# Fitting a minibinder to PurS

An asparagine sits in a surface loop of the target, just ahead of a proline, a valine and a leucine, giving the site a polar spot beside a greasy stretch. The target is PurS, a subunit of bacterial phosphoribosylformylglycinamidine synthase, and the binder is an 83-residue helical miniprotein. All structures and outcomes here are computed predictions, untested by experiment.

Target sequence: MKVRVHVQRRPGIADPEGSTTAQALRSLGFDGVQEVSIGRAIDVEVATDDAGSALDQVEAMCKQLLTNPVLEDFDLEVLA

Starting binder: SGPELKKERKAVLKEFRELKKEVKKEYDEVKGDGGYSPAKFKKAIEMIDEVMEEDDPDFLEEALEQLEELFEKIIEEYEKKKQ

The two are predicted to dock like this:
């Protein structure tokens, strides 16, 4: 099964790339831009037929290796 | 931001470098052990480096405590598996 990990900075943590991007968008005329948040996606394929097992395994991978828990939050999504 | 914040940040980063030295020492010992994966120690080094890029000294102090706690847990897991 394939699980997608959506990684983003935790609320309240500075996002300089996001802030710089938002400022650049406004200077290009997109005046309504309030916030830009930049994250990443990680796709993990796990050898199981059980979605619950896939999610549990990928969650453990995130906590142990794939993310920085000091700076980042993550969300999981099972892909078809 | 100001000169005082830069001085505070520099002092906190010195503590980060000391923690990083301790984690690297354990990483090297675990690599030599052969019976336990060094991946969590290597990850801890990377997390320290990433957090050190932040500007706010108050955040850095809080993050240092969290990183020390995470490292202690990794050490406990390693020592438990050796026994």
């Amino acid at each position: 099964m394939k699980v997608r990990v959506h990684v983003q900075r935790r609320p309240g943590i500075a996002d300089p790339e996001g802030s710089t991007t938002a400022q650049a968008l406004r200077s290009l005329g997109f005046d309504g831009v309030q916030e830009v948040s930049i994250g990443r996606a990680i796709d993990v394929e796990v050898a199981t037929d059980d979605a619950g097992s896939a999610l549990d395994q990928v969650e453990a991978m995130c906590k142990q290796l794939l993310t920085n828990p000091v700076l980042e939050d993550f969300d999981l999504e099972v892909l078809a | 931001s100001g000169p005082e914040l830069k001085k505070e940040r520099k002092a906190v980063l010195k503590e980060f470098r000391e923690l990083k030295k301790e984690v690297k020492k354990e990483y090297d010992e675990v690599k030599g052990d052969g019976g336990y994966s060094p991946a969590k120690f290597k990850k801890a080094i990377e997390m320290i480096d990433e957090v050190m890029e932040e500007d706010d000294p108050d955040f850095l102090e809080e993050a240092l405590e969290q990183l020390e706690e995470l490292f202690e847990k990794i050490i406990e897991e390693y020592e438990k598996k050796k026994q």

The binder's second helix runs along target Q64 through L71, while its third meets I13, V70 and L71. Each candidate is made from the incumbent, the best design so far, and compared with it. Swaps are always in the binder.

## The second helix and target N68

Would M47N tighten or loosen the grip on the target?

Result: Tighten it, by prediction, and this candidate becomes the incumbent. Binder M47 rests against target N68 and P69. Asparagine keeps the N68 contact and adds a backbone hydrogen bond to it, suggesting that a compact polar residue suits this spot. Elsewhere, binder Q66 reaches target V70, and binder K43 loses its hydrogen bond to the T67 backbone.

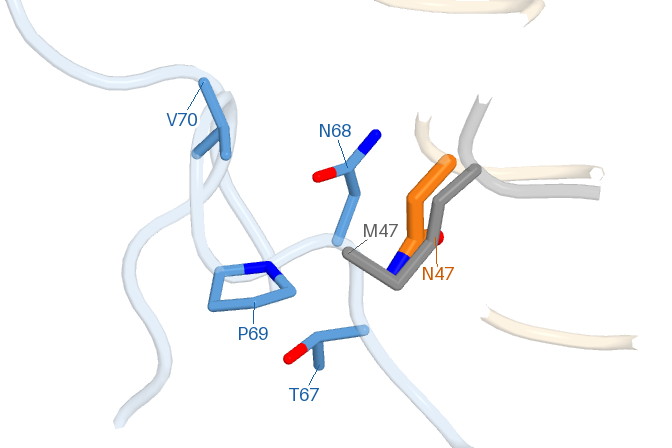
M47N beside target T67, N68, P69 and V70, with the old side chain gray, the new one orange and target residues blue. Each close-up shows one of several predicted models, with close polar atoms joined by dashes; the text counts only contacts that most of the models share.

Is E50Y a good idea or a bad idea for binding?

Result: A bad idea; predicted binding drops sharply. Binder E50 hydrogen-bonds to target N68. With tyrosine, no reliable pose emerges, perhaps because the ring is too bulky here.

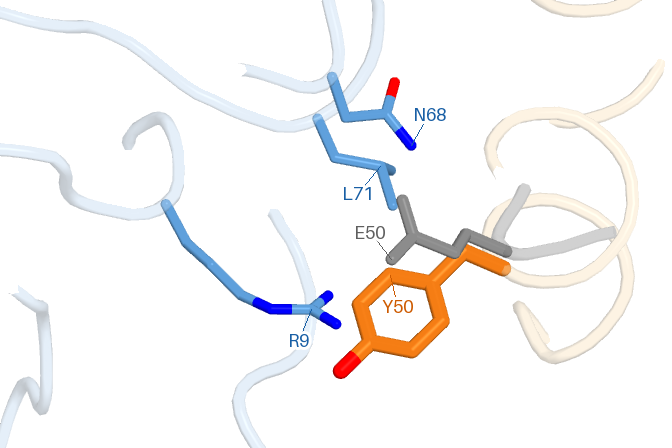
E50Y near target R9, N68 and L71.

## The third helix and the loop before it

Does Q66I cost us anything in binding?

Result: Yes, some binding is expected to be lost. Glutamine and isoleucine both lean on target V70, and binder F59 now touches it too. The contacts do not explain the decline.

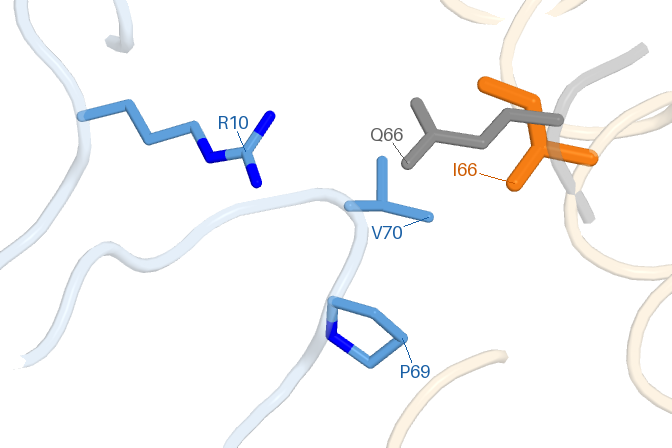
Q66I near target R10, P69 and V70.

Do E54S and L70Y together damage the interface?

Result: Yes, modelled binding suffers badly. Serine gives up binder E54's salt bridge to target R9 and its contact with L71, though binder E50 takes over both. Tyrosine trades binder L70's packing on target P69 for a hydrogen bond to the Q64 backbone. Binder Q66 also leaves target V70, and binder K43 nears the like-charged target R40. Neither swap can be blamed alone.

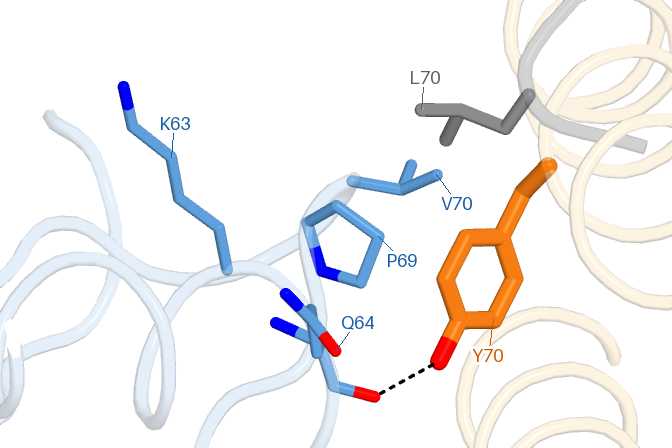
L70Y near target K63, Q64, P69 and V70.

Suppose E54L alone is introduced. What happens to binding?

Result: It is predicted to improve, making this the new incumbent. The loop residue leaves target R9 and L71 and settles against P16. Leucine against a proline ring is a nonpolar pairing, apparently worth more here than the salt bridge.

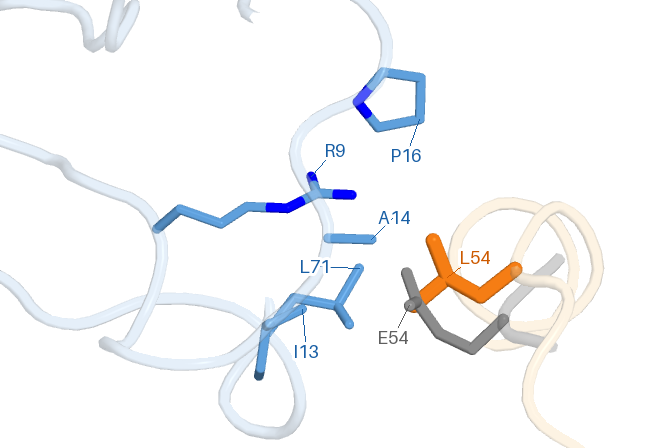
E54L among target R9, I13, A14, P16 and L71.

## Around target N68 and P16

Would N47W tighten or loosen the grip?

Result: Loosen it greatly, in the model. Tryptophan spreads over target L65, T67, N68 and P69, but the hydrogen bond to N68 disappears, as does binder K43's bond to the L65 backbone. Wider coverage seems a poor substitute for a close polar fit.

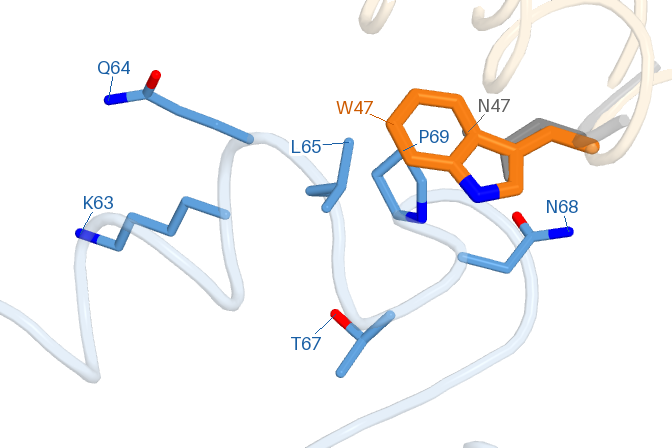
N47W beside target L65, T67, N68 and P69.

Is L54R good or bad for binding?

Result: Very bad, the prediction says. Leucine rests on target P16, whereas the arginine candidate cannot be placed with confidence. A positive charge plausibly sits poorly by a nonpolar patch with target R9 nearby.

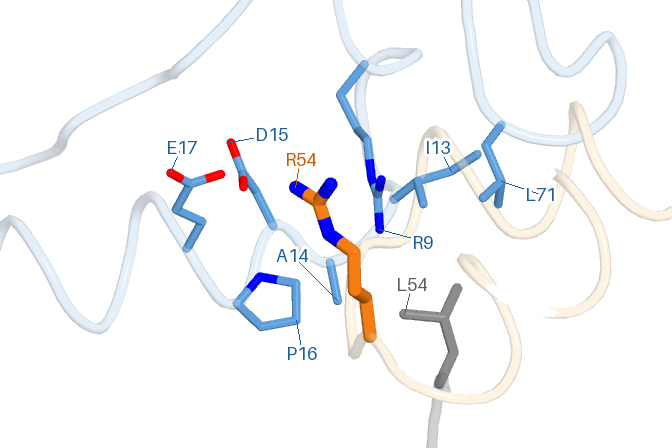
L54R laid onto the incumbent's pose, near target R9, A14, P16 and E17.

Does going back with N47M cost anything?

Result: Yes, a great deal of predicted binding. Methionine again lies against target N68 and P69 without the hydrogen bond, and binder L54 slips off target P16. Asparagine's advantage thus persists with leucine at position 54.

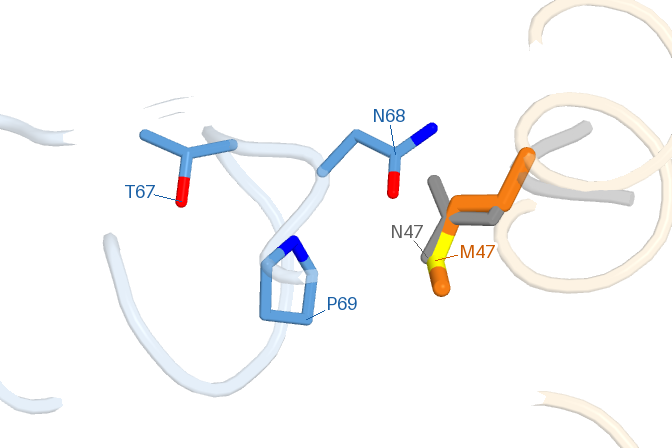
N47M beside target T67, N68 and P69.

## Along target I13 and L65 to L71

Does F59L damage the interface?

Result: Yes, computed binding falls steeply. The phenylalanine ring covers target I13 and L71, while leucine only grazes G12. Binder L54 also shifts from target P16 to L71. The smaller side chain probably cannot span this hydrophobic patch.

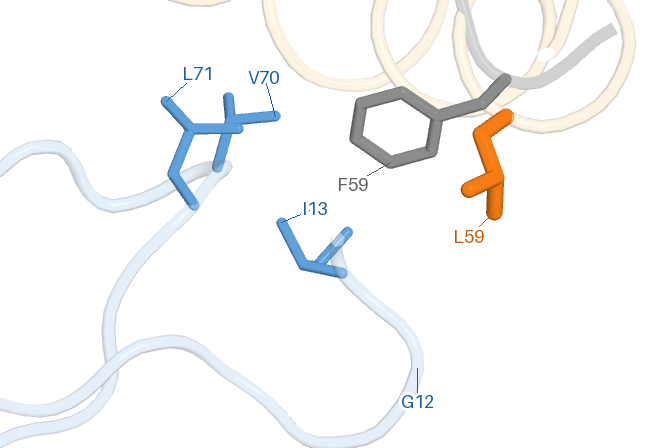
F59L near target G12, I13, V70 and L71.

Suppose we make K43L. What happens?

Result: Binding is expected to weaken severely. Binder K43 lies against target L65 and hydrogen-bonds to its backbone; with leucine, the model finds no dependable pose. Lysine's reach and polar tip may both matter beside backbone carbonyls.

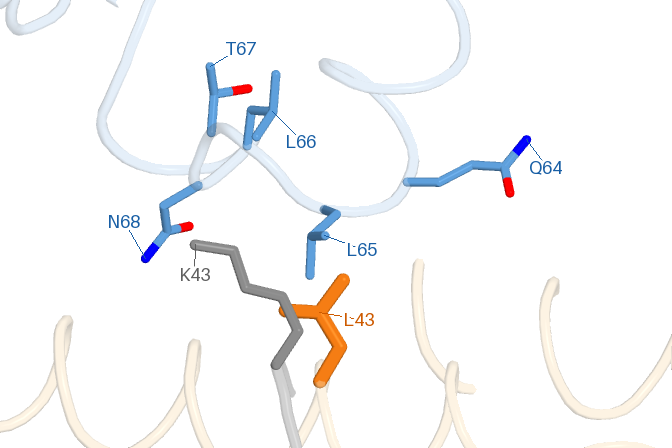
K43L near target Q64, L65, T67 and N68.

Would E50S tighten or loosen the grip?

Result: Neither, by prediction, so the incumbent stays. Serine drops the hydrogen bond to target N68 and merely brushes N68 and L71, while binder K43 approaches target R40. That bond looks dispensable, which suggests that tyrosine's trouble is its bulk.

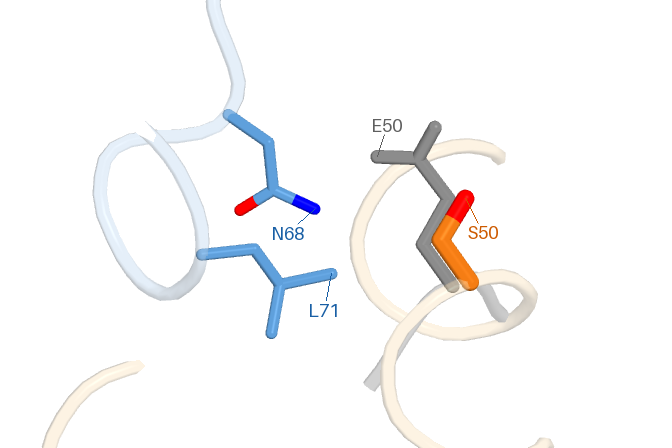
E50S near target N68 and L71.

Is L70P a good idea?

Result: No; modelled binding drops heavily. Binder L70 lightly touches target P69 and V70, proline makes no lasting contact, and binder L54 loses target P16. Proline lacks a backbone NH and may distort the third helix.

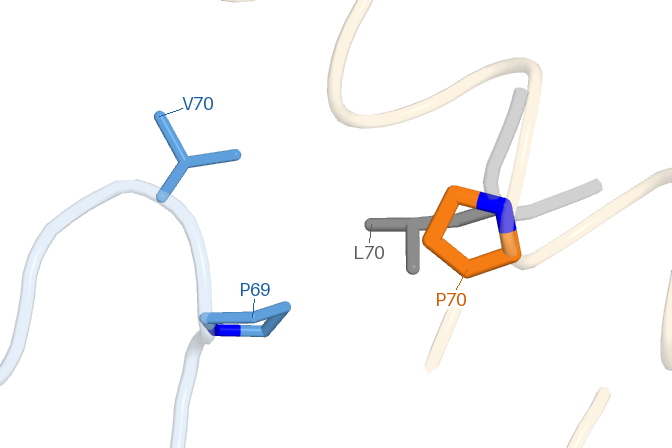
L70P near target P69 and V70.

Does N47S cost us anything?

Result: Yes, the predicted loss is large. Asparagine nestles against target N68 with its backbone hydrogen bond, but serine yields no trustworthy pose. Being small and polar seems insufficient; asparagine's length and shape probably count too.

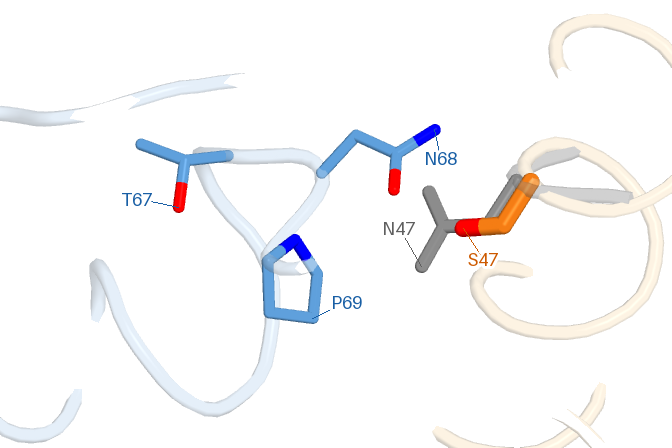
N47S laid onto the incumbent's pose, near target T67, N68 and P69.

## The rim at target Q64, and the first helix

Do K40R and D49S together damage the interface?

Result: No, they are predicted to benefit binding, and this candidate takes over as incumbent. Arginine keeps binder K40's packing on target Q64 but not its hydrogen bond. Position 49 has no stable target contact either way, and binder K43 loses its bond to the target L65 backbone. These contacts do not account for the gain, and neither swap can be credited separately.

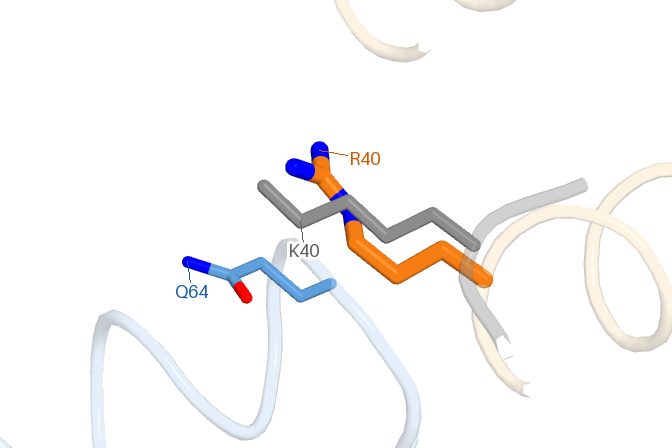
K40R beside target Q64.

Suppose G2S is introduced. What happens?

Result: Little change is expected, and the swap is not kept. Neither residue engages the target from this end of the first helix. Binder L54 loses target P16, so that contact alone may not explain leucine's value.

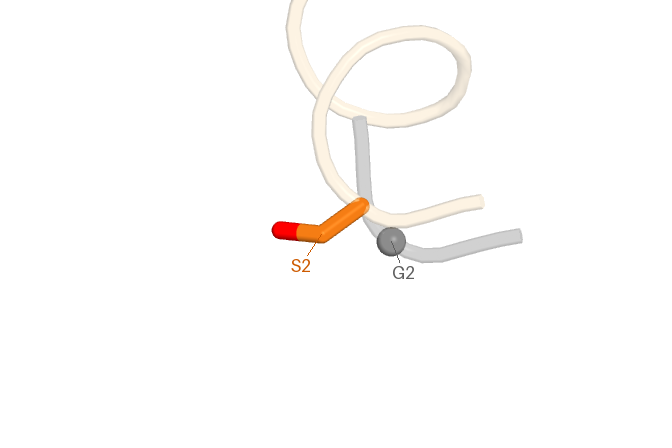
G2S, with no target residue close enough to draw.

Would E4A tighten or loosen the grip?

Result: Neither, in the model, and the incumbent stands. Glutamate and alanine both lack steady target contacts. Binder L54 loses a contact with target A14, at no evident cost.

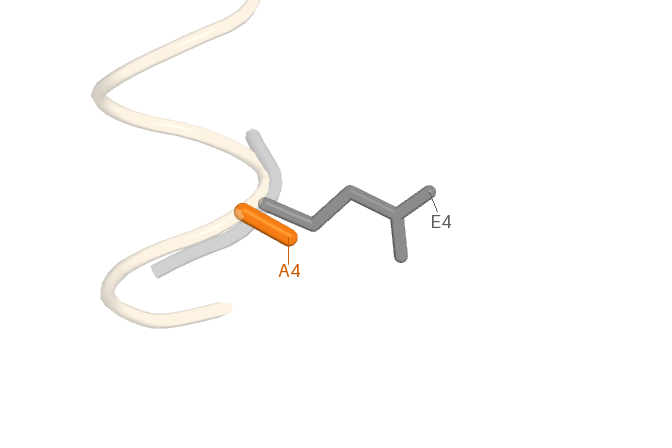
E4A, with no target residue close enough to draw.

## What the target wants

The best design carries M47N, E54L, K40R and D49S. It is predicted to bind far better than the start, with a confidently modelled interface.

Final binder: SGPELKKERKAVLKEFRELKKEVKKEYDEVKGDGGYSPARFKKAIENISEVMELDDPDFLEEALEQLEELFEKIIEEYEKKKQ

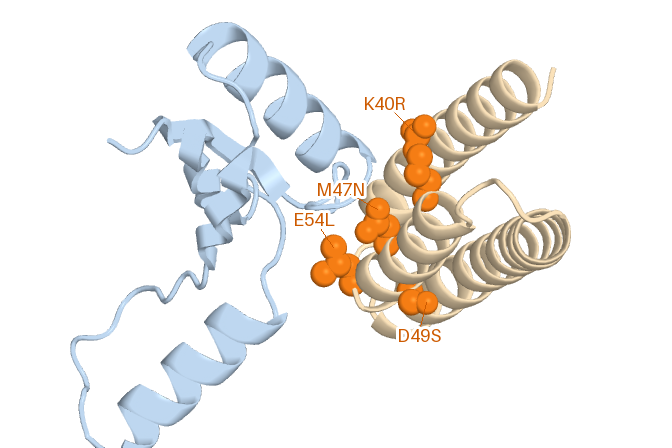
The final complex, target pale blue and binder pale orange, with side chains that differ from the start as orange spheres.

The predictions favor a polar center with hydrophobic packing beside it. Binder position 47, facing target N68, wants asparagine over methionine, tryptophan or serine. Position 43 prefers lysine to leucine along target L65 and T67. Position 50 accepts glutamate or serine, but not a bulky tyrosine.

On the hydrophobic side, the predictions favor phenylalanine at binder 59 over target I13 and L71, and leucine rather than either charged residue at binder 54, by target A14 and P16. Binder V51 and L67 cover target V70 throughout the start and finish, though neither is varied. Binder L70 meets target P69 and is best left as leucine, while position 66 does better with glutamine than isoleucine. At the rim, binder R40 against target Q64 is supported only together with S49.

The changes to avoid, by these predictions, are bulk near target N68, a positive charge by target P16, shrinking binder F59 and putting proline in the third helix.